# Antibody Fv variants against a PTS EIIB type-3 domain-containing protein

The target, a PTS EIIB type-3 domain-containing protein: MKKALIMCAAGMSSSLMASKTTKYLNEKGYDIEVEATIAATASNLIKEAKYDLYMISPQAKMYYDKLKVLADGADRPLVMIPPQAYAPIPLGIGKLAKIVVDNIK

The starting Fv, numbered sequentially along each chain: VH: QITLKESGPTLVKPTQTLTLTCTFSGFSFSTDEVAISWIRQPPGKALEWLASIYNDDTKRNNPSLKSRLTVTKDTSKNQVVLTMTNMDPVDTATYYCARFTTHMKDPGFTIIWGQGTLVTVSS VL: DIQMTQSPSSLSTSVGDRVTITCRASQDIKYDLAWYQQKPGKAPKLLIYAVDVLQSGVASRFSGSGSGTDFTFTISSLQPEDVATYFCQQGGTEVWTFGQGTKLEIK

Folding the sequences together gives this model.
């Protein structure tokens, strides 16, 4: 089982994004779990390489440069989530799931 | 269960510094992925977020009040302390501390509030 | 900062009535919207987060809808214990902002 992490500003919609994307991926036959956390405190999760993919929500884009350095140091991919993939509706979930599959190592 | 309680002076004079303590139980700042926020509510008005401190000592202040606010924690005492300088009568409000989880698996978001403490700023 | 504007500011209606309260954000917050209930002298109670997800233990007569900038909170059948002030909160940024509230009373 592989794990991806959404790093967000406030955590409300990201909890739904994580759970719905996990469900979608599992229904498509991928053994991947998506979780969410606040970007402000995500540094240790990246340094410890606890996830196979890190993703930054659009509202947390100011954290990208700092967190990318940490992800590179941990040899883990980190990507920005485009706004159109960051909605807890079927179209958004499908787009986010594709980003997860395309980038998770 | 999780509880939070605000303590400090109930009356402060203009220009003085306010210090409020949030004492909590039922969770651990050293092991849990949580944050404590300070939020105030002037009588009859909207809530205003003041500051947050995270378990890893990351801090965020409301930009409109940034220079006036300091938030610190003492994990060994289960306390978070808010300091607010140069108090003015417009700062009269009920001050709350609240705890929210910062790591969300399914279903994620929770927030638990203290009872609040009224601070009056008056000559 | 993102401003949250609620409507109406107060509402007086009867037990059993459907109650609708709206909240408008000054910019797109997608689905990062919560609703709170606050009774006099008490701390706010979270009812709904992420637009439409009920908190555990919250009655099913409460619901939410919307996205982007326009959001609605509904009580399907008003009960006497629902007398309170209700307000929205945006959580799409680190700077939380709250609506000014809607005071709900029973005639």
């Amino acid at each position: 089982m592989k794990k991806a992490l959404i790093m967000c500003a406030a955590g409300m919609s990201s909890s739904l994004m994580a759970s719905k994307t996990t469900k979608y991926l599992n229904e498509k036959g991928y053994d991947i779990e998506v979780e969410a956390t606040i970007a402000a405190t995500a540094s240790n999760l990246i340094k410890e390489a606890k996830y196979d993919l890190y993703m930054i929500s659009p509202q947390a884009k100011m954290y990208y440069d700092k967190l990318k350095v940490l992800a590179d140091g941990a040899d883990r991919p980190l990507v920005m989530i485009p706004p159109q993939a960051y909605a807890p509706i079927p179209l958004g979930i499908g787009k986010l799931a594709k980003i997860v599959v395309d980038n998770i190592k | 269960q999780i509880t939070l309680k605000e303590s400090g002076p109930t009356l402060v004079k203009p220009t003085q510094t306010l210090t409020l303590t949030c004492t909590f139980s039922g969770f651990s700042f050293s092991t849990d992925e949580v944050a404590i926020s300070w939020i105030r509510q002037p009588p009859g008005k909207a809530l205003e977020w003041l500051a947050s401190i995270y378990n890893d000592d990351t801090k965020r202040n409301n930009p409109s009040l940034k220079s006036r606010l300091t938030v610190t924690k003492d994990t060994s005492k289960n306390q978070v302390v808010l300091t607010m300088t140069n108090m003015d009568p417009v700062d009269t409000a009920t001050y709350y501390c609240a705890r929210f989880t910062t790591h969300m698996k399914d279903p994620g978001f929770t927030i638990i509030w203290g009872q609040g403490t009224l601070v009056t700023v008056s000559s | 900062d993102i401003q949250m504007t609620q409507s109406p500011s107060s509402l007086s209606t009867s037990v059993g009535d459907r109650v609708t309260i709206t909240c408008r954000a000054s910019q797109d917050i997608k689905y990062d919207l919560a609703w709170y209930q606050q009774k006099p002298g008490k701390a706010p109670k979270l009812l709904i987060y992420a637009v439409d997800v009920l908190q555990s233990g919250v009655a099913s007569r409460f619901s939410g809808s919307g996205s982007g900038t326009d959001f609605t909170f509904t009580i399907s059948s008003l009960q006497p214990e629902d007398v309170a002030t209700y307000f929205c909160q945006q959580g799409g940024t680190e700077v939380w902002t709250f609506g000014q509230g809607t005071k709900l009373e029973i005639k």

All structures and binding effects described here were computed, not measured.

## Round 1: heavy F109L

The predicted effect of heavy F109L was negative relative to the starting design, which remained the incumbent. This CDR-H3 phenylalanine had rested against target M12. The variant could not be placed reliably, so its contacts are unknown, but leucine may be too small to cover the methionine as the ring did.

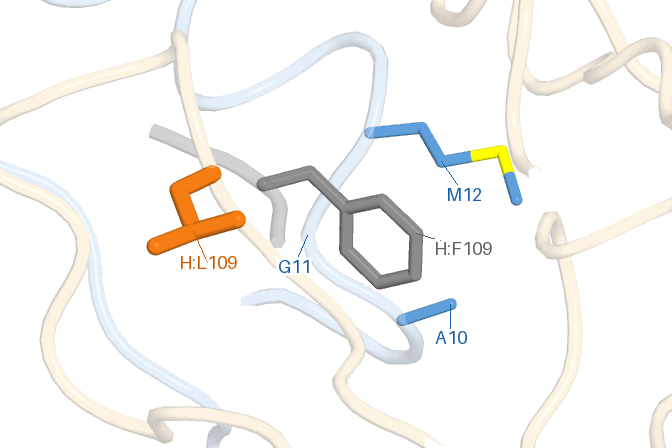
Heavy F109L overlaid on the earlier pose, with the old side chain gray, the new one orange, and target A10, G11 and M12 blue. The close-ups each come from a single predicted structure, whose polar contacts are dashed; the discussion ignores those that don't recur across predictions.

## Round 2: heavy E33Y

Heavy E33Y was favored by the calculation and became part of the incumbent. In CDR-H1, glutamate had only grazed L45 on a target helix, whereas tyrosine packed against it. An aromatic ring is probably a better neighbor for leucine than a carboxylate that needs to stay hydrated.

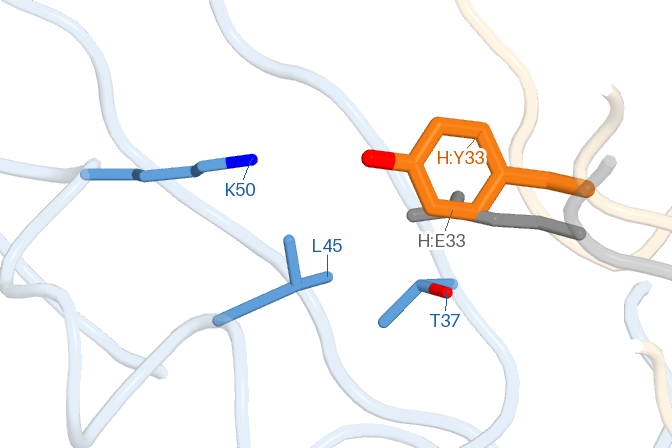
Heavy E33Y beside target T37, L45 and K50.

## Round 3: heavy H103T and light Q89Y

Together, heavy H103T and light Q89Y were predicted to be severely damaging and were dropped. Heavy H103 in CDR-H3 had hydrogen-bonded to target E35 and Y51 and leaned on T37, while light Q89 in CDR-L3 had just reached target M12. No dependable pose emerged. Threonine may be too short for those bonds, or tyrosine may crowd the methionine; the two effects cannot be separated.

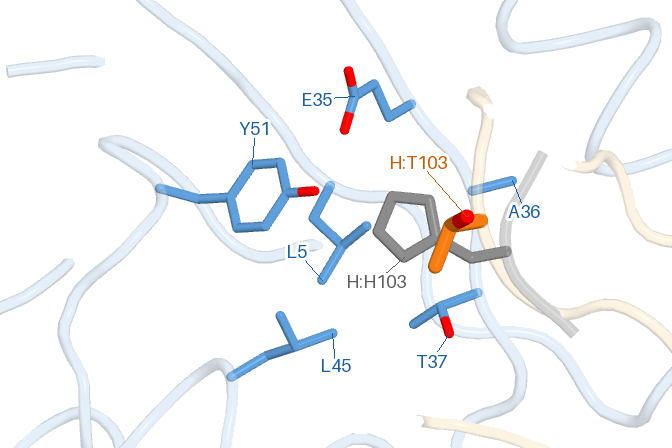
Heavy H103T among target E35, T37, L45 and Y51.

## Round 4: light D32I

The calculation strongly disfavored light D32I, so the incumbent stood. This CDR-L1 aspartate had hydrogen-bonded to the backbone and side chain of target S13, and to Q59. The variant's placement was uncertain, but an isoleucine side chain can make none of those bonds, which likely explains the loss.

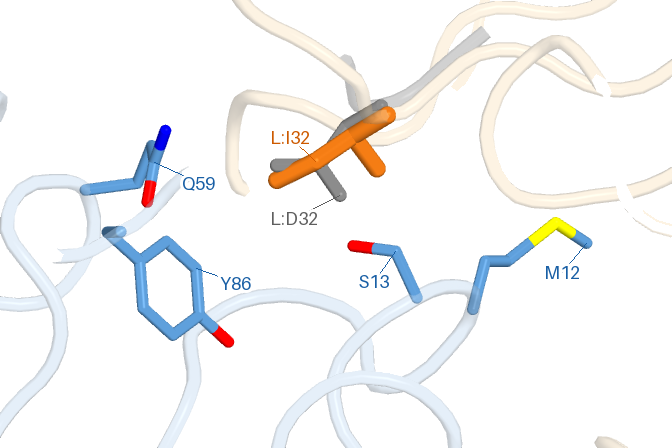
Light D32I near target M12, S13, Q59 and Y86.

## Round 5: light G91A

Light G91A was predicted to be tolerated, leaving the incumbent in place. The CDR-L3 glycine had skimmed target A10 and M12. Alanine packed against that methionine, and light Y49 gained contact with it too. A methyl group apparently fits here, although the extra packing brought no clear benefit.

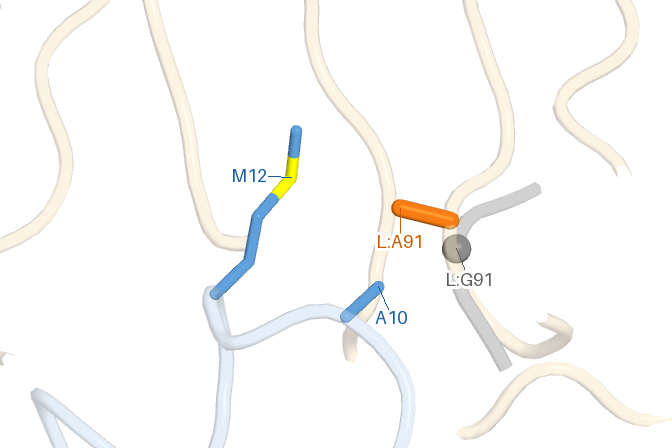
Light G91A with target A10 and M12.

## Round 6: heavy D56A

For heavy D56A the predicted effect was neutral, and the mutation was not kept. Shortening this CDR-H2 side chain removed its contact with target T41, and heavy Y54 also lost touch with target I38. Neither contact seems to have contributed much on balance.

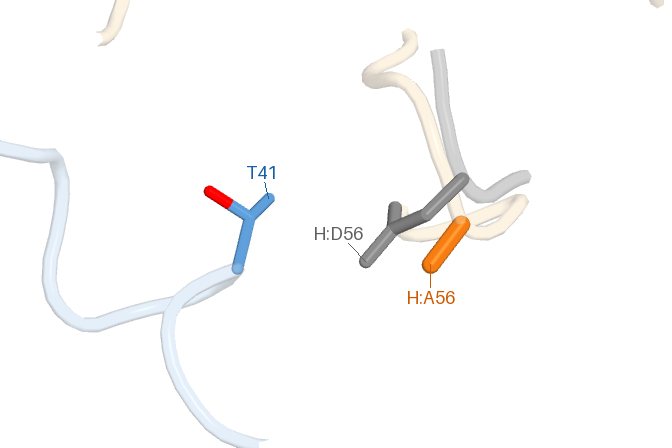
Heavy D56A next to target T41.

## Round 7: light I29T and light D32W

Combining light I29T with light D32W had a strongly negative predicted effect, and both were discarded. Of these CDR-L1 residues, I29 had made no lasting target contact, whereas D32 had bonded to target S13 and Q59. The variant had no trustworthy pose. Replacing the small carboxylate with a bulky indole is the likelier cause, though threonine could also have unsettled the loop.

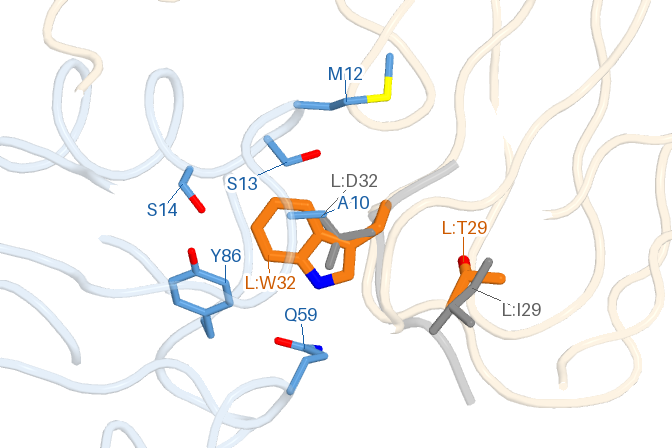
Light D32W and I29T with target M12, S13, Q59 and Y86.

## Round 8: light T93Y

Light T93Y came out about level with the incumbent in the calculation and was not adopted. Threonine in CDR-L3 had brushed target A9 and A10, while tyrosine lay against target Q59. The position appears to have room for a ring without needing one.

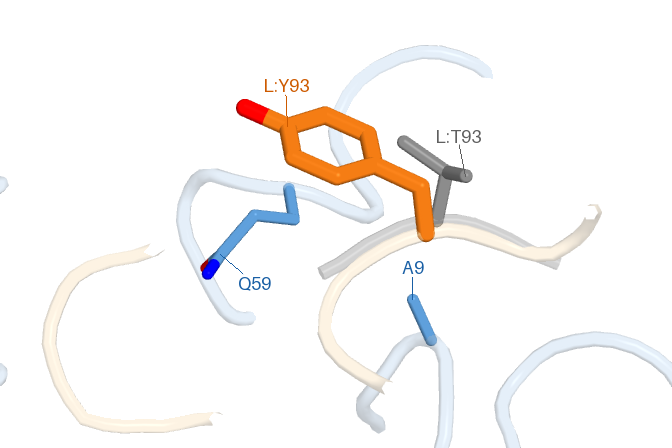
Light T93Y alongside target A9 and Q59.

## Round 9: light G92L

The light G92L mutation was predicted to be tolerated but did not displace the incumbent. Glycine in CDR-L3 had scarcely met target A9 and Q59. Leucine packed against the glutamine, which lost its hydrogen bond to light D32, and heavy K105 gained a salt bridge to target E33. These changes may have cancelled out.

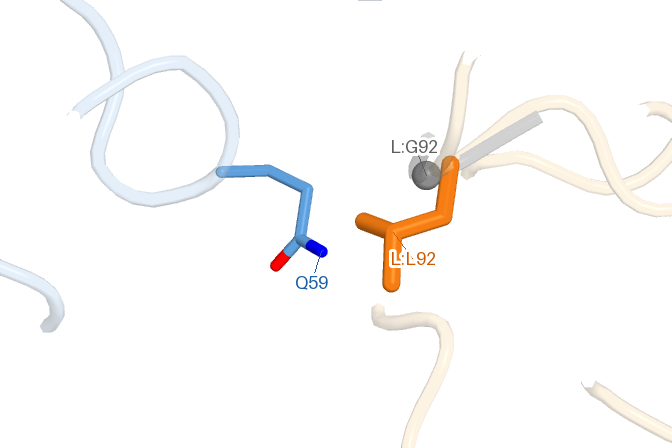
Light G92L with target Q59.

## Round 10: heavy F109E and light T93I

Heavy F109E plus light T93I was strongly disfavored by the calculation, and neither was retained. Heavy F109 had covered target M12, while light T93 had only marginal contact with target A9 and A10. The new contacts could not be modelled with confidence. Given rounds 1 and 8, a charge beside the methionine is the main suspect, but neither mutation was tested alone.

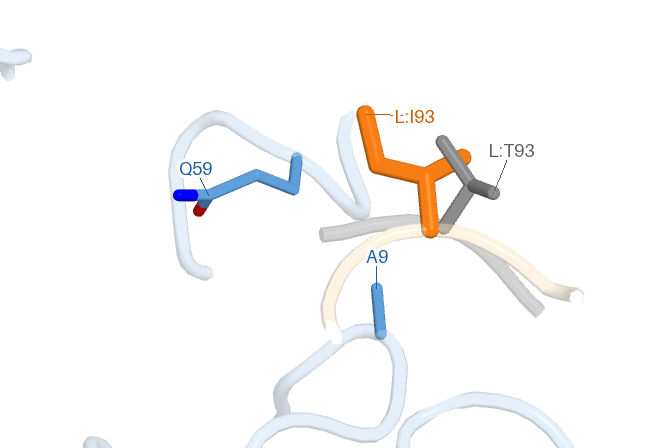
Light T93I near target A9 and Q59.

## Round 11: heavy M104F

Heavy M104F was predicted to be advantageous, giving a new incumbent that also carried heavy E33Y. Like methionine, the CDR-H3 phenylalanine nestled against target G11, S15 and A36 and made a backbone-to-backbone hydrogen bond with A36. Elsewhere, light K30 gained a hydrogen bond to the backbone of target P83 and packing against Y86. The local partners were unchanged, so the explanation is tentative: a rigid ring may fill the space better and subtly reseat the Fv.

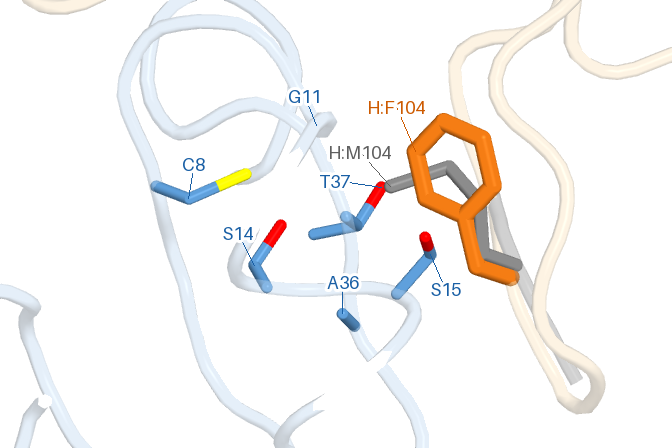
Heavy M104F among target G11, S15, A36 and T37.

## Round 12: heavy F104M and light D32E

The predicted effect of heavy F104M with light D32E was strongly negative, and the incumbent stayed. Methionine kept the ring's contacts and added target T37; glutamate kept both bonds to target S13 and added one to Q59. However, light K30 let go of target P83 and Y86, and light A50 of target L16. Undoing round 11 presumably explains part of the loss. Its size suggests that the longer glutamate also cost something, perhaps by nudging the light chain away.

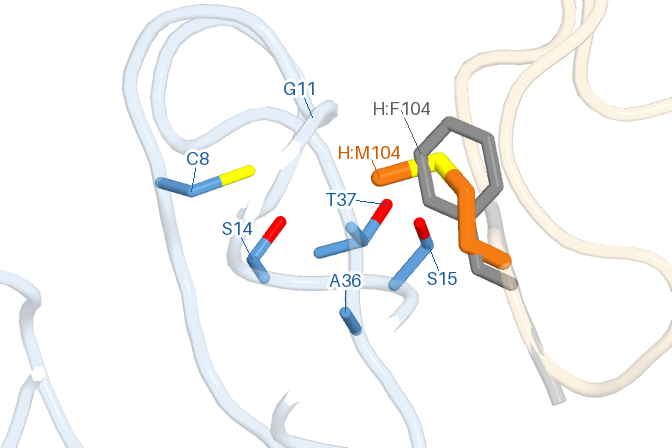
Heavy F104M with target G11, S15, A36 and T37.

## Round 13: heavy D106S and heavy G108N

The calculation favored heavy D106S together with heavy G108N, and both CDR-H3 mutations joined the incumbent. Serine, like aspartate, only grazed target S15 and S19. Asparagine made slight contact with target S15 and lacked the backbone hydrogen bond that glycine had made to it. These contacts do not explain the gain, and neither mutation can be credited alone.

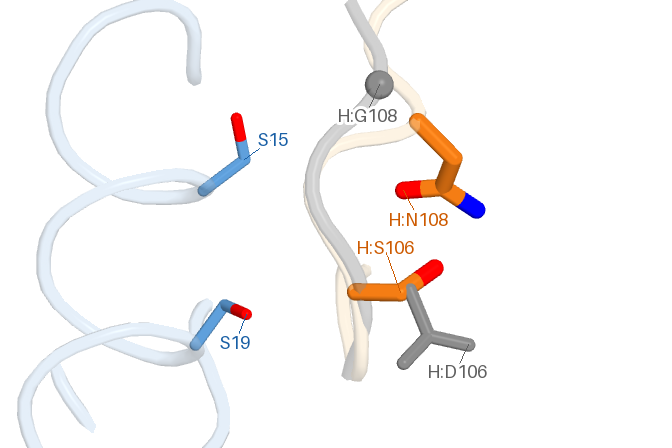
Heavy D106S and G108N beside target S15 and S19.

## Round 14: heavy P107I

Heavy P107I was predicted to be damaging and was left out. The CDR-H3 proline had sat against L16 and S19 on a target helix, whereas isoleucine merely brushed S15. Heavy K105 picked up contact with target E33, but light Y49 and A50 both lost their packing against target M12. Proline's constrained backbone may hold the loop in a shape that suits this helix.

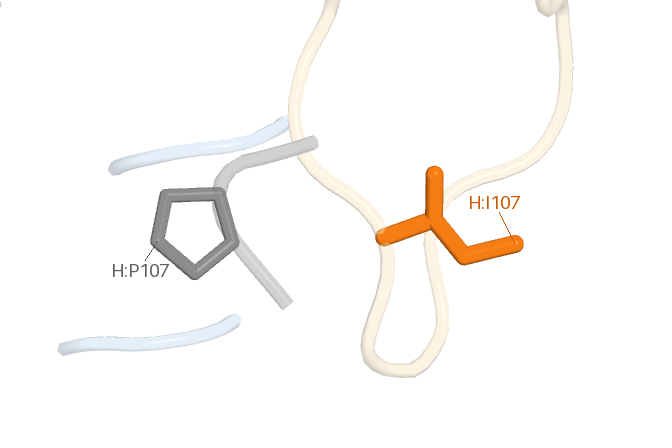
Heavy P107I, with the old binder overlaid on the new pose and no target residue close enough to draw.

## Round 15: light D32Y

Light D32Y had a large negative predicted effect, so aspartate stayed. Tyrosine packed against target S13 and Q59 and still hydrogen-bonded to Q59, but both bonds to S13 disappeared. So did the heavy K105 salt bridge to target E35, the heavy P107 contact with target L16 and the light K30 bond to target P83. The ring probably disturbed the wider fit as well as removing a polar anchor.

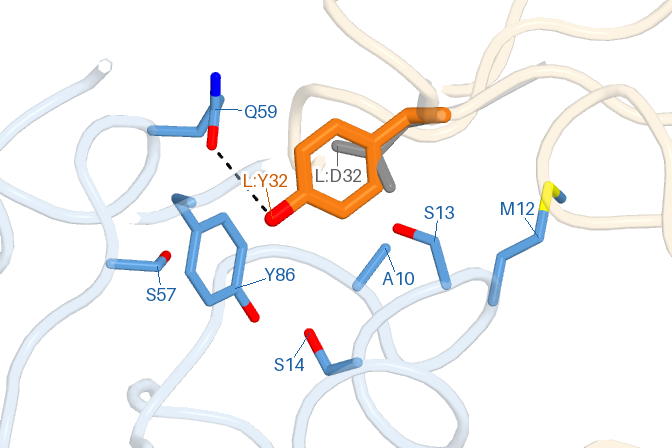
Light D32Y among target M12, S13, Q59 and Y86.

## Round 16: light A50D

Light A50D was predicted to be highly damaging and was not carried forward. The CDR-L2 alanine had fitted against target M12 and L16, while aspartate made only glancing contact with M12, S13, S15 and L16. Light K30 also lost its contacts with target P83 and Y86. A charge is likely costly against this nonpolar patch.

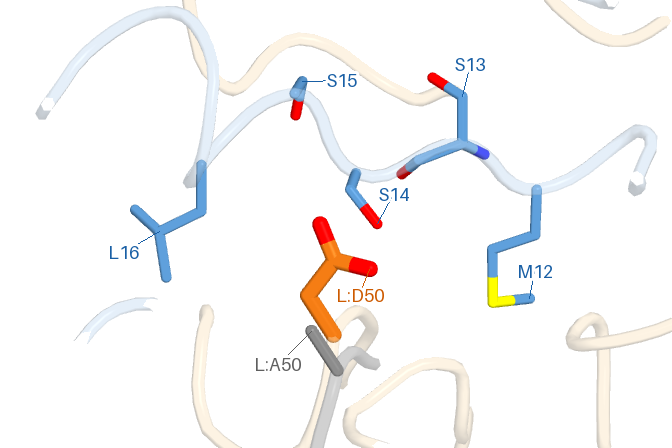
Light A50D near target M12, S13, S15 and L16.

## The design with heavy E33Y, M104F, D106S and G108N

The best design of the series came from round 13 and was strongly favored over the start by the calculation. It had four heavy-chain mutations and an unchanged light chain.

Its sequence: VH: QITLKESGPTLVKPTQTLTLTCTFSGFSFSTDYVAISWIRQPPGKALEWLASIYNDDTKRNNPSLKSRLTVTKDTSKNQVVLTMTNMDPVDTATYYCARFTTHFKSPNFTIIWGQGTLVTVSS VL: DIQMTQSPSSLSTSVGDRVTITCRASQDIKYDLAWYQQKPGKAPKLLIYAVDVLQSGVASRFSGSGSGTDFTFTISSLQPEDVATYFCQQGGTEVWTFGQGTKLEIK

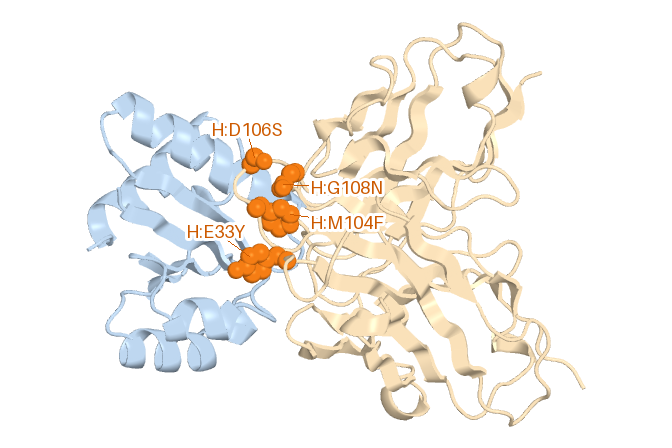
The whole final complex, with the target pale blue, the binder pale orange and the side chains that differ from the start as orange spheres.

## What this target wants from a binder

The predictions favor nonpolar cover for target M12 and L16, supplied by an aromatic ring at heavy 109, proline at heavy 107 and a small uncharged residue at light 50. Next to that patch, they favor aspartate at light 32, whose bonds to target S13 seem to matter more than its bond to Q59.

They also favor phenylalanine at heavy 104 against target G11, S15 and A36, tyrosine at heavy 33 against target L45, and heavy S106 and N108 as a pair. Heavy H103, bonded to target E35 and Y51, looks worth keeping, although it was only changed in a double mutation.

Alanine at heavy 56 or light 91, leucine at light 92 and tyrosine at light 93 made little predicted difference. The calculations argue against hydrophobic or larger side chains at light 32, negative charge beside target M12, and giving up the rings of heavy F109 or P107.